A binder for this site has to cover exposed hydrophobic side chains while accommodating the charges around them. The target is a thioredoxin domain-containing protein from Pseudomonadota, and the sequence shown may be one domain of it. Its last helix mixes arginines and glutamates with leucines and a tryptophan, then ends in a short tail near an acidic loop.

Target: MLEPTDLEQFNQHLQSDGAVLVLFGGAHCGVCQVIKPKLESLISGQFPDITLLYVDCERQPGICGQSVVFSLPTVKLFLDGQLSLEKSRSFSLMELERELGRLIELWRP

Starting antibody Fv: VH: QVQLQQSGPRLVRPSQTLSLTCAISGDSVSAGRAVWSWIRQSPSRGLEWLGRTLYYLEWYNEYAVSVKSRITVNPDTSRNQFTLQLNSVTPEDTALYYCARRISVKSGESTAYWGQGTLVTVSS VL: QSALTQPASVSGSPGQSITISCTGTSSDVRLYNSATWYQQHPDKAPKVLLYYKNKRASGVSSRFSGSKSGNTASLTISGLQAEDQADYHCSSKDSNFNPVFGGGTKLTVL

Co-folded model of the target and the binder:
């Protein structure tokens, strides 16, 4: 899972990578630590063309501020730079998988 | 080669249900990475997307707001086809109806297949 | 009603270049990667010319090219030929990824 070094690199991924899924978390988010490896496995197995990013909101407050992240964990899908899916706090990875699958098929030209 | 063959009536009376069928050869209606759509065309409104069906772990059927209260799009896996039903038609539903399939391959190439078109007239 | 605006008609002489515009008309319509452009001859289904990031579909002449600036996409046809006389449609997707179409442009080759 890639970790942007700053806001400029983060925005470059959103602009250039097509489909970008971002997990917003932090060192003091226990749920984030449980979700992170499960999300890595899901994306690598079922959605290898999604760029998966991790943002630690304590280390990257500028990125989380720009992204309007109010709670952790938060997952956001960007399609060609446009926010297309958001899940916050408590969410089912099964529902996330279904929504990702539908959106990726609809987004592809 | 994927081919889409349309069938259905060409004349429907006002207030009746318009029913069209799109038979698929060369692929399965339940194939992943495929979006199956109905689109219509008229001189006054041009091309107009009506609805779609797609399969990803489960079926999703979605419709244009303008027709959402009157439309149903259904897959039929046993006959390898998908259908359009449009209820309570009026003369404003007179159009050339197309079924279509779109897919996206990992290389970014898009392939689209269209049926031959069915001109449906809604008239007394 | 169309959510994308195209000119109703354009014309040009053989050998010239022409450009057809397509502009989003509401906040629900975005030209995410450029429009998808279709060519439609009489009594035929639309045929894809350009798609994702203005890539040409297989078998489409390099005389067809696309560009995007802001919320306006453009189709340019260079070296205009008689067989280019057709209707041209742009398409995009709204915020729910539902296809939306422009009203179409009739190209006349003089």
């Amino acid at each position: 899972m890639l970790e942007p070094t700053d806001l400029e690199q983060f925005n470059q991924h959103l602009q250039s990578d097509g489909a970008v899924l971002v997990l917003f978390g932090g060192a003091h988010c226990g749920v984030c630590q449980v979700i992170k490896p499960k999300l890595e496995s899901l994306i690598s197995g079922q959605f290898p063309d999604i760029t998966l990013l991790y943002v630690d909101c304590e280390r990257q407050p500028g990125i989380c501020g720009q992204s309007v992240v109010f709670s952790l964990p938060t997952v956001k899908l960007f399609l060609d730079g446009q926010l297309s899916l958001e899940k916050s706090r408590s969410f089912s990875l099964m529902e996330l998988e279904r929504e990702l699958g539908r959106l990726i098929e609809l987004w592809r030209p | 080669q994927v081919q889409l063959q349309q069938s259905g009536p060409r004349l429907v009376r006002p207030s009746q249900t318009l029913s069209l069928t799109c038979a698929i050869s060369g692929d399965s209606v339940s194939a992943g990475r495929a979006v199956w759509s109905w689109i219509r065309q008229s001189p006054s409104r041009g091309l107009e997307w009506l609805g779609r069906t797609l399969y990803y772990l489960e079926w999703y059927n979605e419709y244009a707001v303008s027709v959402k209260s009157r439309i149903t799009v259904n897959p039929d896996t046993s006959r390898n086809q998908f259908t359009l039903q449009l209820n309570s038609v009026t003369p404003e539903d007179t159009a050339l109806y197309y079924c279509a399939r779109r897919i996206s391959v990992k290389s970014g190439e898009s392939t689209a297949y269209w049926g031959q078109g069915t001109l449906v007239t809604v008239s007394s | 009603q169309s959510a994308l605006t195209q000119p109703a008609s354009v014309s040009g002489s053989p050998g010239q270049s022409i450009t057809i515009s397509c502009t989003g008309t509401s906040s629900d319509v975005r030209l995410y990667n450029s429009a998808t452009w279709y060519q439609q001859h009489p009594d035929k289904a639309p045929k894809v010319l350009l798609y994702y990031k203005n890539k040409r579909a297989s078998g489409v002449s390099s005389r067809f090219s696309g560009s995007k600036s802001g919320n306006t996409a453009s189709l340019t046809i260079s070296g205009l030929q008689a067989e280019d006389q057709a209707d041209y449609h742009c398409s995009s997707k709204d915020s729910n990824f539902n296809p939306v179409f422009g009203g179409g442009t009739k190209l006349t080759v003089l």

All structures and changes in binding described here are computed, and none is measured. Numbering runs sequentially along each chain. Antibody residues carry VH or VL, and unprefixed residues belong to the target. Each mutant is made from, and compared with, the best design so far, called the incumbent.

## Mutant 1

VH I103->L / VL K93->T leaves predicted affinity about the same. VL K93 hydrogen-bonds to the backbone of L106, W107 and R108, whereas the shorter threonine makes no lasting contact. Either residue at VH 103 only grazes P109. The lysine's bonds appear dispensable here, but the starting design remains the incumbent.

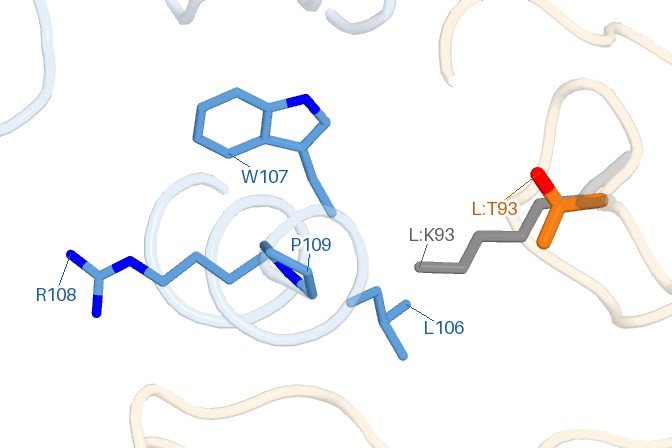
VL K93->T beside target L106, W107, R108 and P109, with the old side chain gray, the new one orange and target residues blue. The close-ups each come from a single predicted structure, whose polar contacts are dashed; only those that persist from model to model count as bonds in the text.

## Mutant 2

VH L54->M / VH Y56->V is expected to enhance affinity and becomes the incumbent. The flexible methionine keeps leucine's contact with L106 and also reaches R102. Valine stays against R98 and G101 but gives up F47. Elsewhere, VH Y60 gains a hydrogen bond to R98, and VL K53 pairs with D17. A better fit along the helix is plausible, though neither substitution can be credited alone.

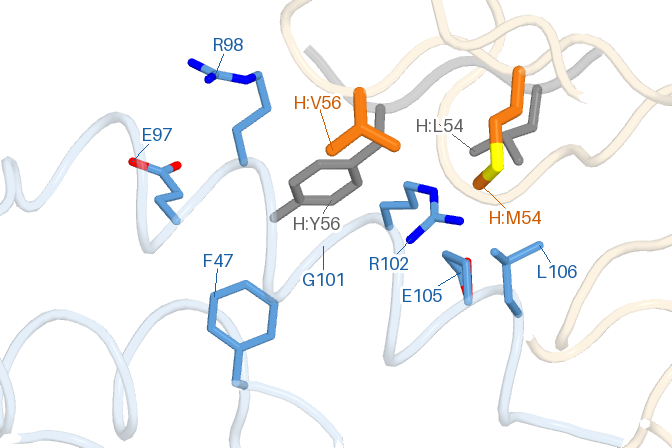
VH L54->M / VH Y56->V with target F47, R98, G101, R102 and L106.

## Mutant 3

With VH L57->I / VL K93->I, predicted affinity falls sharply, and the incumbent stands. The leucine rested on E97 and R98, and the lysine bonded to the backbone at the helix end. The mutant cannot be placed reliably on the target, so no new contacts can explain the loss.

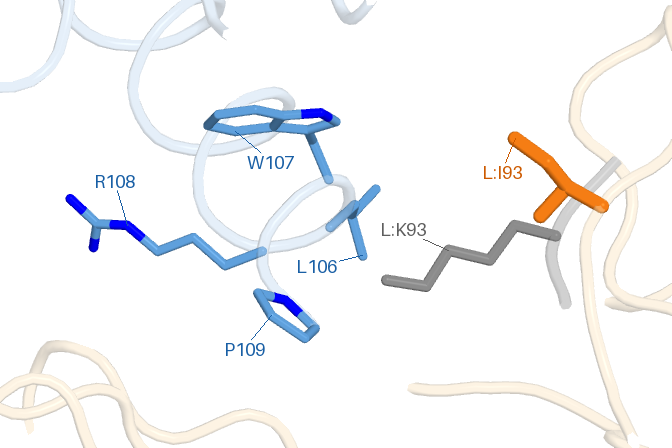
VL K93->I, superimposed on the incumbent's pose, near target L106, W107, R108 and P109.

## Mutant 4

VH L57->I / VH Y60->R / VL Y51->F is a poorer predicted binder and is set aside. Arginine loses the tyrosine's hydrogen bond to R98 and brings positive charge close to R98 and R102, which probably repel it. Isoleucine keeps R98 but loses E97, while phenylalanine preserves the contact with P109.

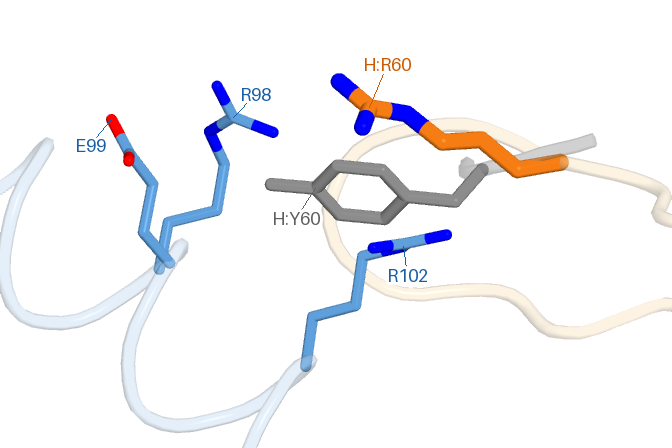
VH Y60->R beside target R98, E99 and R102.

## Mutant 5

VH V56->Y / VH L57->G / VH S104->T is predicted to bind more weakly and is not kept. Tyrosine adds a hydrogen bond to the G101 backbone, and threonine adds one to E105. Glycine, however, surrenders nearly all of leucine's packing against E97 and R98 and makes the loop more flexible, which may outweigh both bonds.

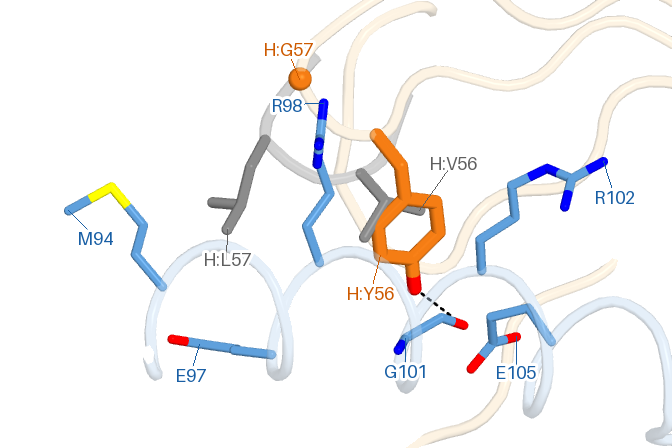
VH V56->Y / VH L57->G with target E97, R98, G101, R102 and E105.

## Mutant 6

Predicted affinity is essentially unchanged by VH V56->Y / VH S104->T / VH G108->E, so the incumbent stays. Tyrosine regains F47, threonine loses serine's contact with R108, and VH 108 has no steady contact before or after. This mutant shares two substitutions with the previous one but keeps VH L57, suggesting that the glycine caused the earlier loss.

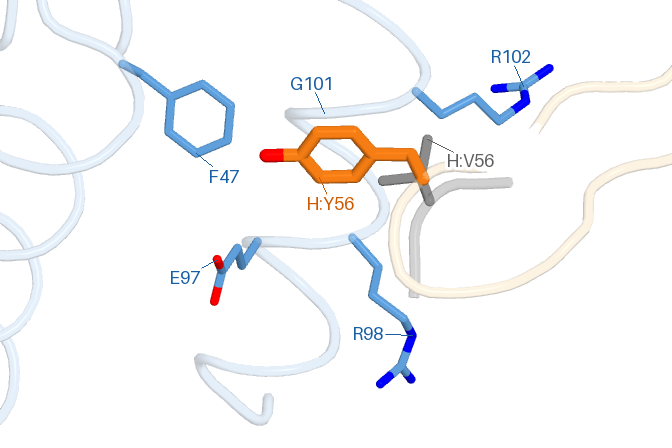
VH V56->Y with target F47, R98 and G101.

## Mutant 7

VH M54->H / VL F97->V is expected to reduce affinity and is discarded. Histidine touches R102 and L106, as methionine does. VL F97 spans L79, L103, L106 and W107, but valine reaches only the last two. Poorer coverage of this hydrophobic patch is a likely cost, although the more polar histidine may contribute.

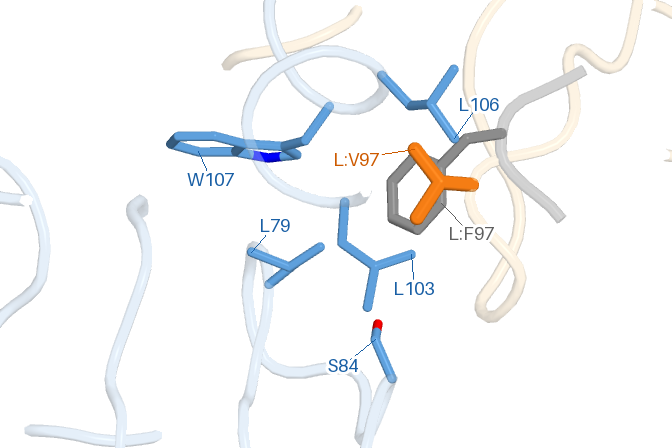
VL F97->V with target L79, L103, L106 and W107.

## Mutant 8

Predicted affinity falls with VH R52->W / VH V56->W / VL Y51->V, leaving the incumbent in place. VH W52 keeps L106 and removes a positive charge near R102, and VL V51 still meets P109. VH W56 adds contacts with F47 and E97, including a backbone hydrogen bond. Yet VH M54 loses L106, and VH E58 and VH Y60 lose their packing against R98. The bulky rings may displace their neighbours.

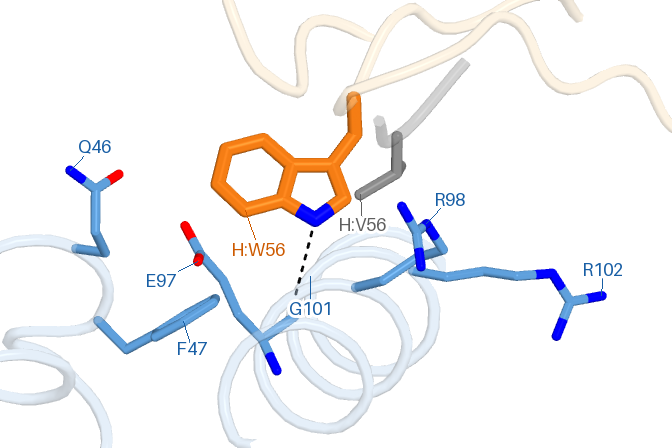
VH V56->W with target F47, E97, R98 and G101.

## Mutant 9

VH V29->I / VH S104->G / VL S34->R is predicted to bind more tightly, and all three substitutions are carried forward. Where VL S34 made no steady contact, arginine forms a salt bridge with D80 and lies against W107. Glycine trades packing on R108 for a hydrogen bond from its backbone to E105. VH 29 stays out of contact, while VH R33 shifts from E105 toward Q46, F47 and G101. The new charge pair is an attractive explanation, but it is not isolated.

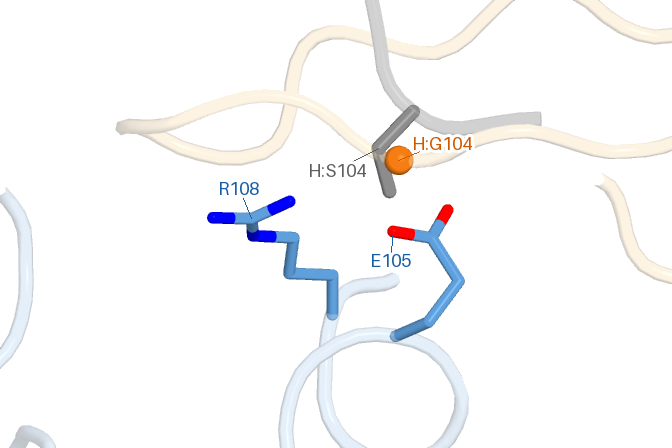
VH S104->G beside target E105 and R108.

## Mutant 10

VH Y60->W / VL R34->L gives a poorer predicted binder, and the incumbent is retained. Tryptophan still lies against R98 and R102, without the hydrogen bond to R98. Leucine cannot pair with D80 and also loses W107, so hydrophobicity alone seems a poor replacement for arginine's reach and charge.

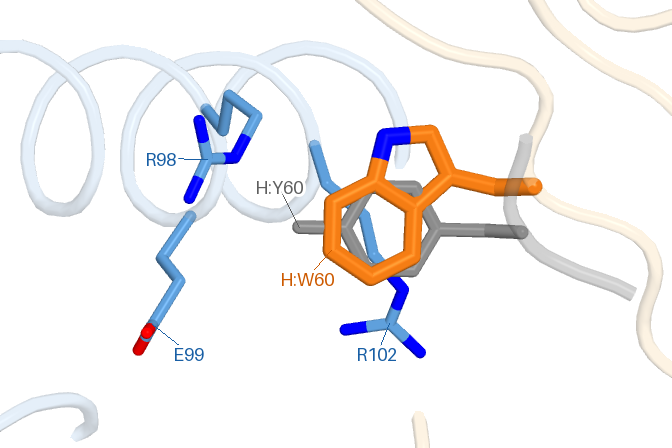
VH Y60->W beside target R98, E99 and R102.

## Mutant 11

With VH Y60->F / VL Y52->W, predicted affinity rises, giving a new incumbent. Phenylalanine keeps the packing against R98 and R102, so the lost hydroxyl and its hydrogen bond appear unnecessary. VL Y52 touched only P109, whereas the larger indole covers W107, R108 and P109. That wider coverage may account for the gain, though either substitution could contribute.

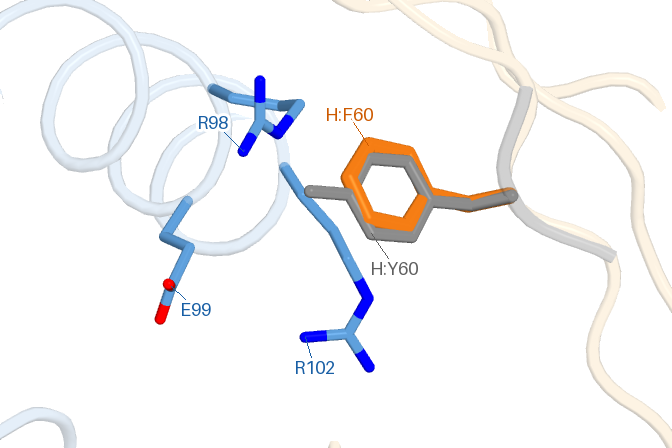
VH Y60->F beside target R98, E99 and R102.

## Mutant 12

VH F60->Y / VL R34->W is expected to reduce affinity and is not adopted. The restored tyrosine touches R102 but no longer R98. Tryptophan holds neither D80 nor W107, which again points to the value of the arginine.

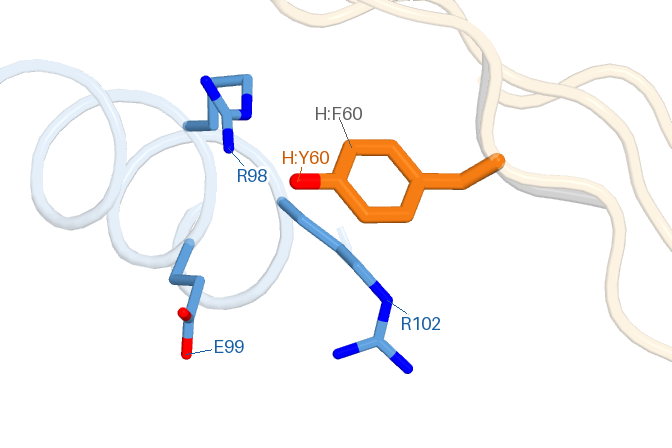
VH F60->Y beside target R98, E99 and R102.

## Mutant 13

VH F60->Y / VH G104->D is predicted to bind far more weakly, and the incumbent stands. Tyrosine again loses R98. Aspartate loses glycine's backbone bond to E105, and VH R33 lets go of Q46, F47 and E97. The tyrosine is shared with the previous mutant, so the steeper fall suggests that an acid near E105 is costly.

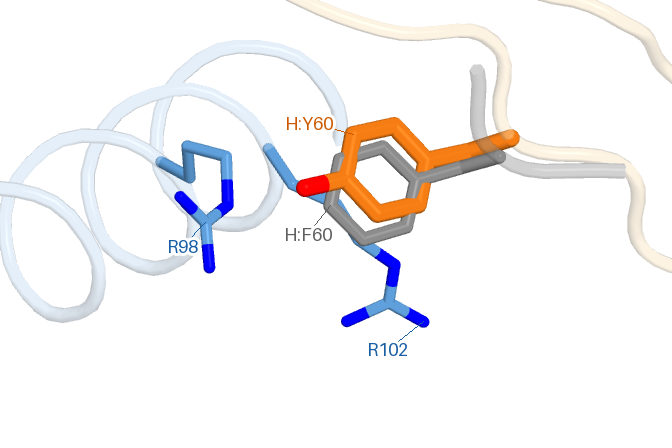
VH F60->Y beside target R98 and R102.

## Mutant 14

Predicted affinity falls steeply with VH R33->N / VH V35->Y / VH S110->G, and none is kept. Asparagine bonds to E105 but abandons arginine's contacts with Q46, F47, E97 and G101. Tyrosine scarcely meets L106, where the smaller valine packed. Glycine loses serine's packing and hydrogen bond at P109. Any of these losses could matter.

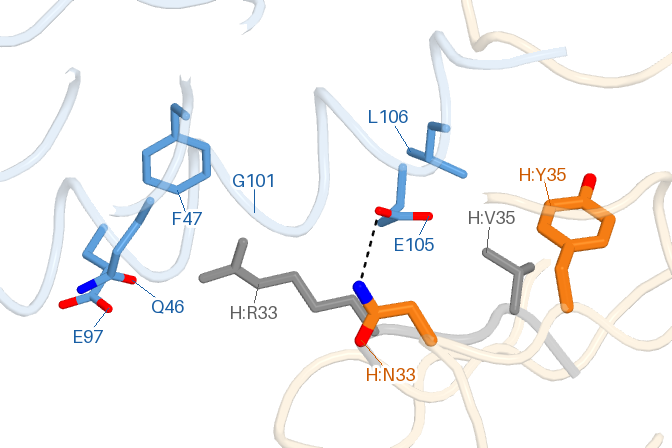
VH R33->N / VH V35->Y with target Q46, F47, E97, G101, E105 and L106.

## Mutant 15

VH S107->F / VH S110->F / VL R34->Y is a poorer predicted binder and does not replace the incumbent. VH 107 has no steady contact in either form. VH F110 touches P109 but lacks serine's hydrogen bond to its backbone, and tyrosine loses both D80 and W107. The rings apparently do not compensate for the polar interactions removed.

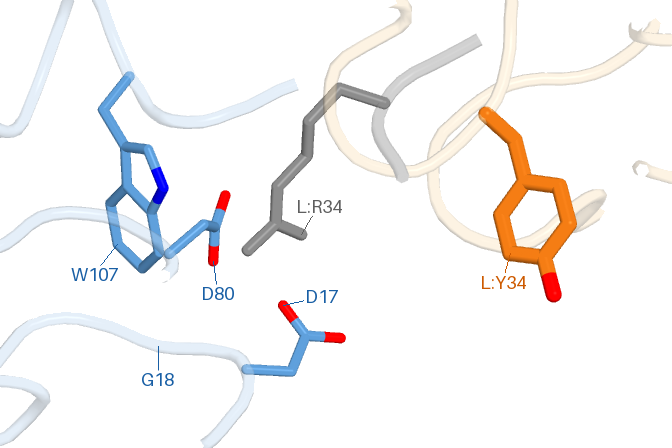
VL R34->Y with target D17, G18, D80 and W107.

## What the surface asks for

The best design overall is mutant 11: VH: QVQLQQSGPRLVRPSQTLSLTCAISGDSISAGRAVWSWIRQSPSRGLEWLGRTMYVLEWFNEYAVSVKSRITVNPDTSRNQFTLQLNSVTPEDTALYYCARRIGVKSGESTAYWGQGTLVTVSS VL: QSALTQPASVSGSPGQSITISCTGTSSDVRLYNRATWYQQHPDKAPKVLLYWKNKRASGVSSRFSGSKSGNTASLTISGLQAEDQADYHCSSKDSNFNPVFGGGTKLTVL

It carries VH V29->I / VH L54->M / VH Y56->V / VH Y60->F / VH S104->G / VL S34->R / VL Y52->W and is predicted to bind far more tightly than the starting antibody.

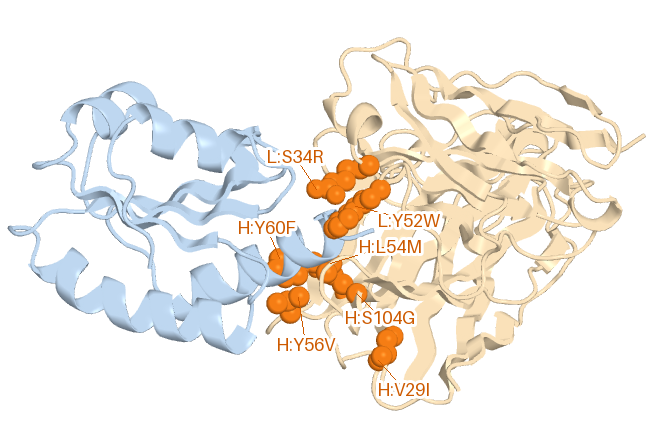
The final complex, with the target pale blue, the antibody pale orange and side chains that differ from the start as orange spheres.

Because substitutions came in groups, preferences at single positions are inferences. Along the helix, the predictions favor moderately sized nonpolar side chains: VH V35 and VH M54 on L106, and VH V56 and VH L57 around R98, with tyrosine also tolerated at VH 56. They favor aromatic rings at VH 60 against R98 and R102, at VL 97 on the leucine and tryptophan patch, and at VL 52 over the tail. The favored polar contacts come from arginines at VL 34 and VH 33, paired with D80 and E97, and from the small VH G104 and VH S110, bonded to E105 and P109.

The predictions argue against positive charge at VH 60, an acid at VH 104, glycine or isoleucine at VH 57, a small residue at VL 97, and uncharged replacements for VL R34. They also discourage added bulk that gains contacts at its neighbours' expense.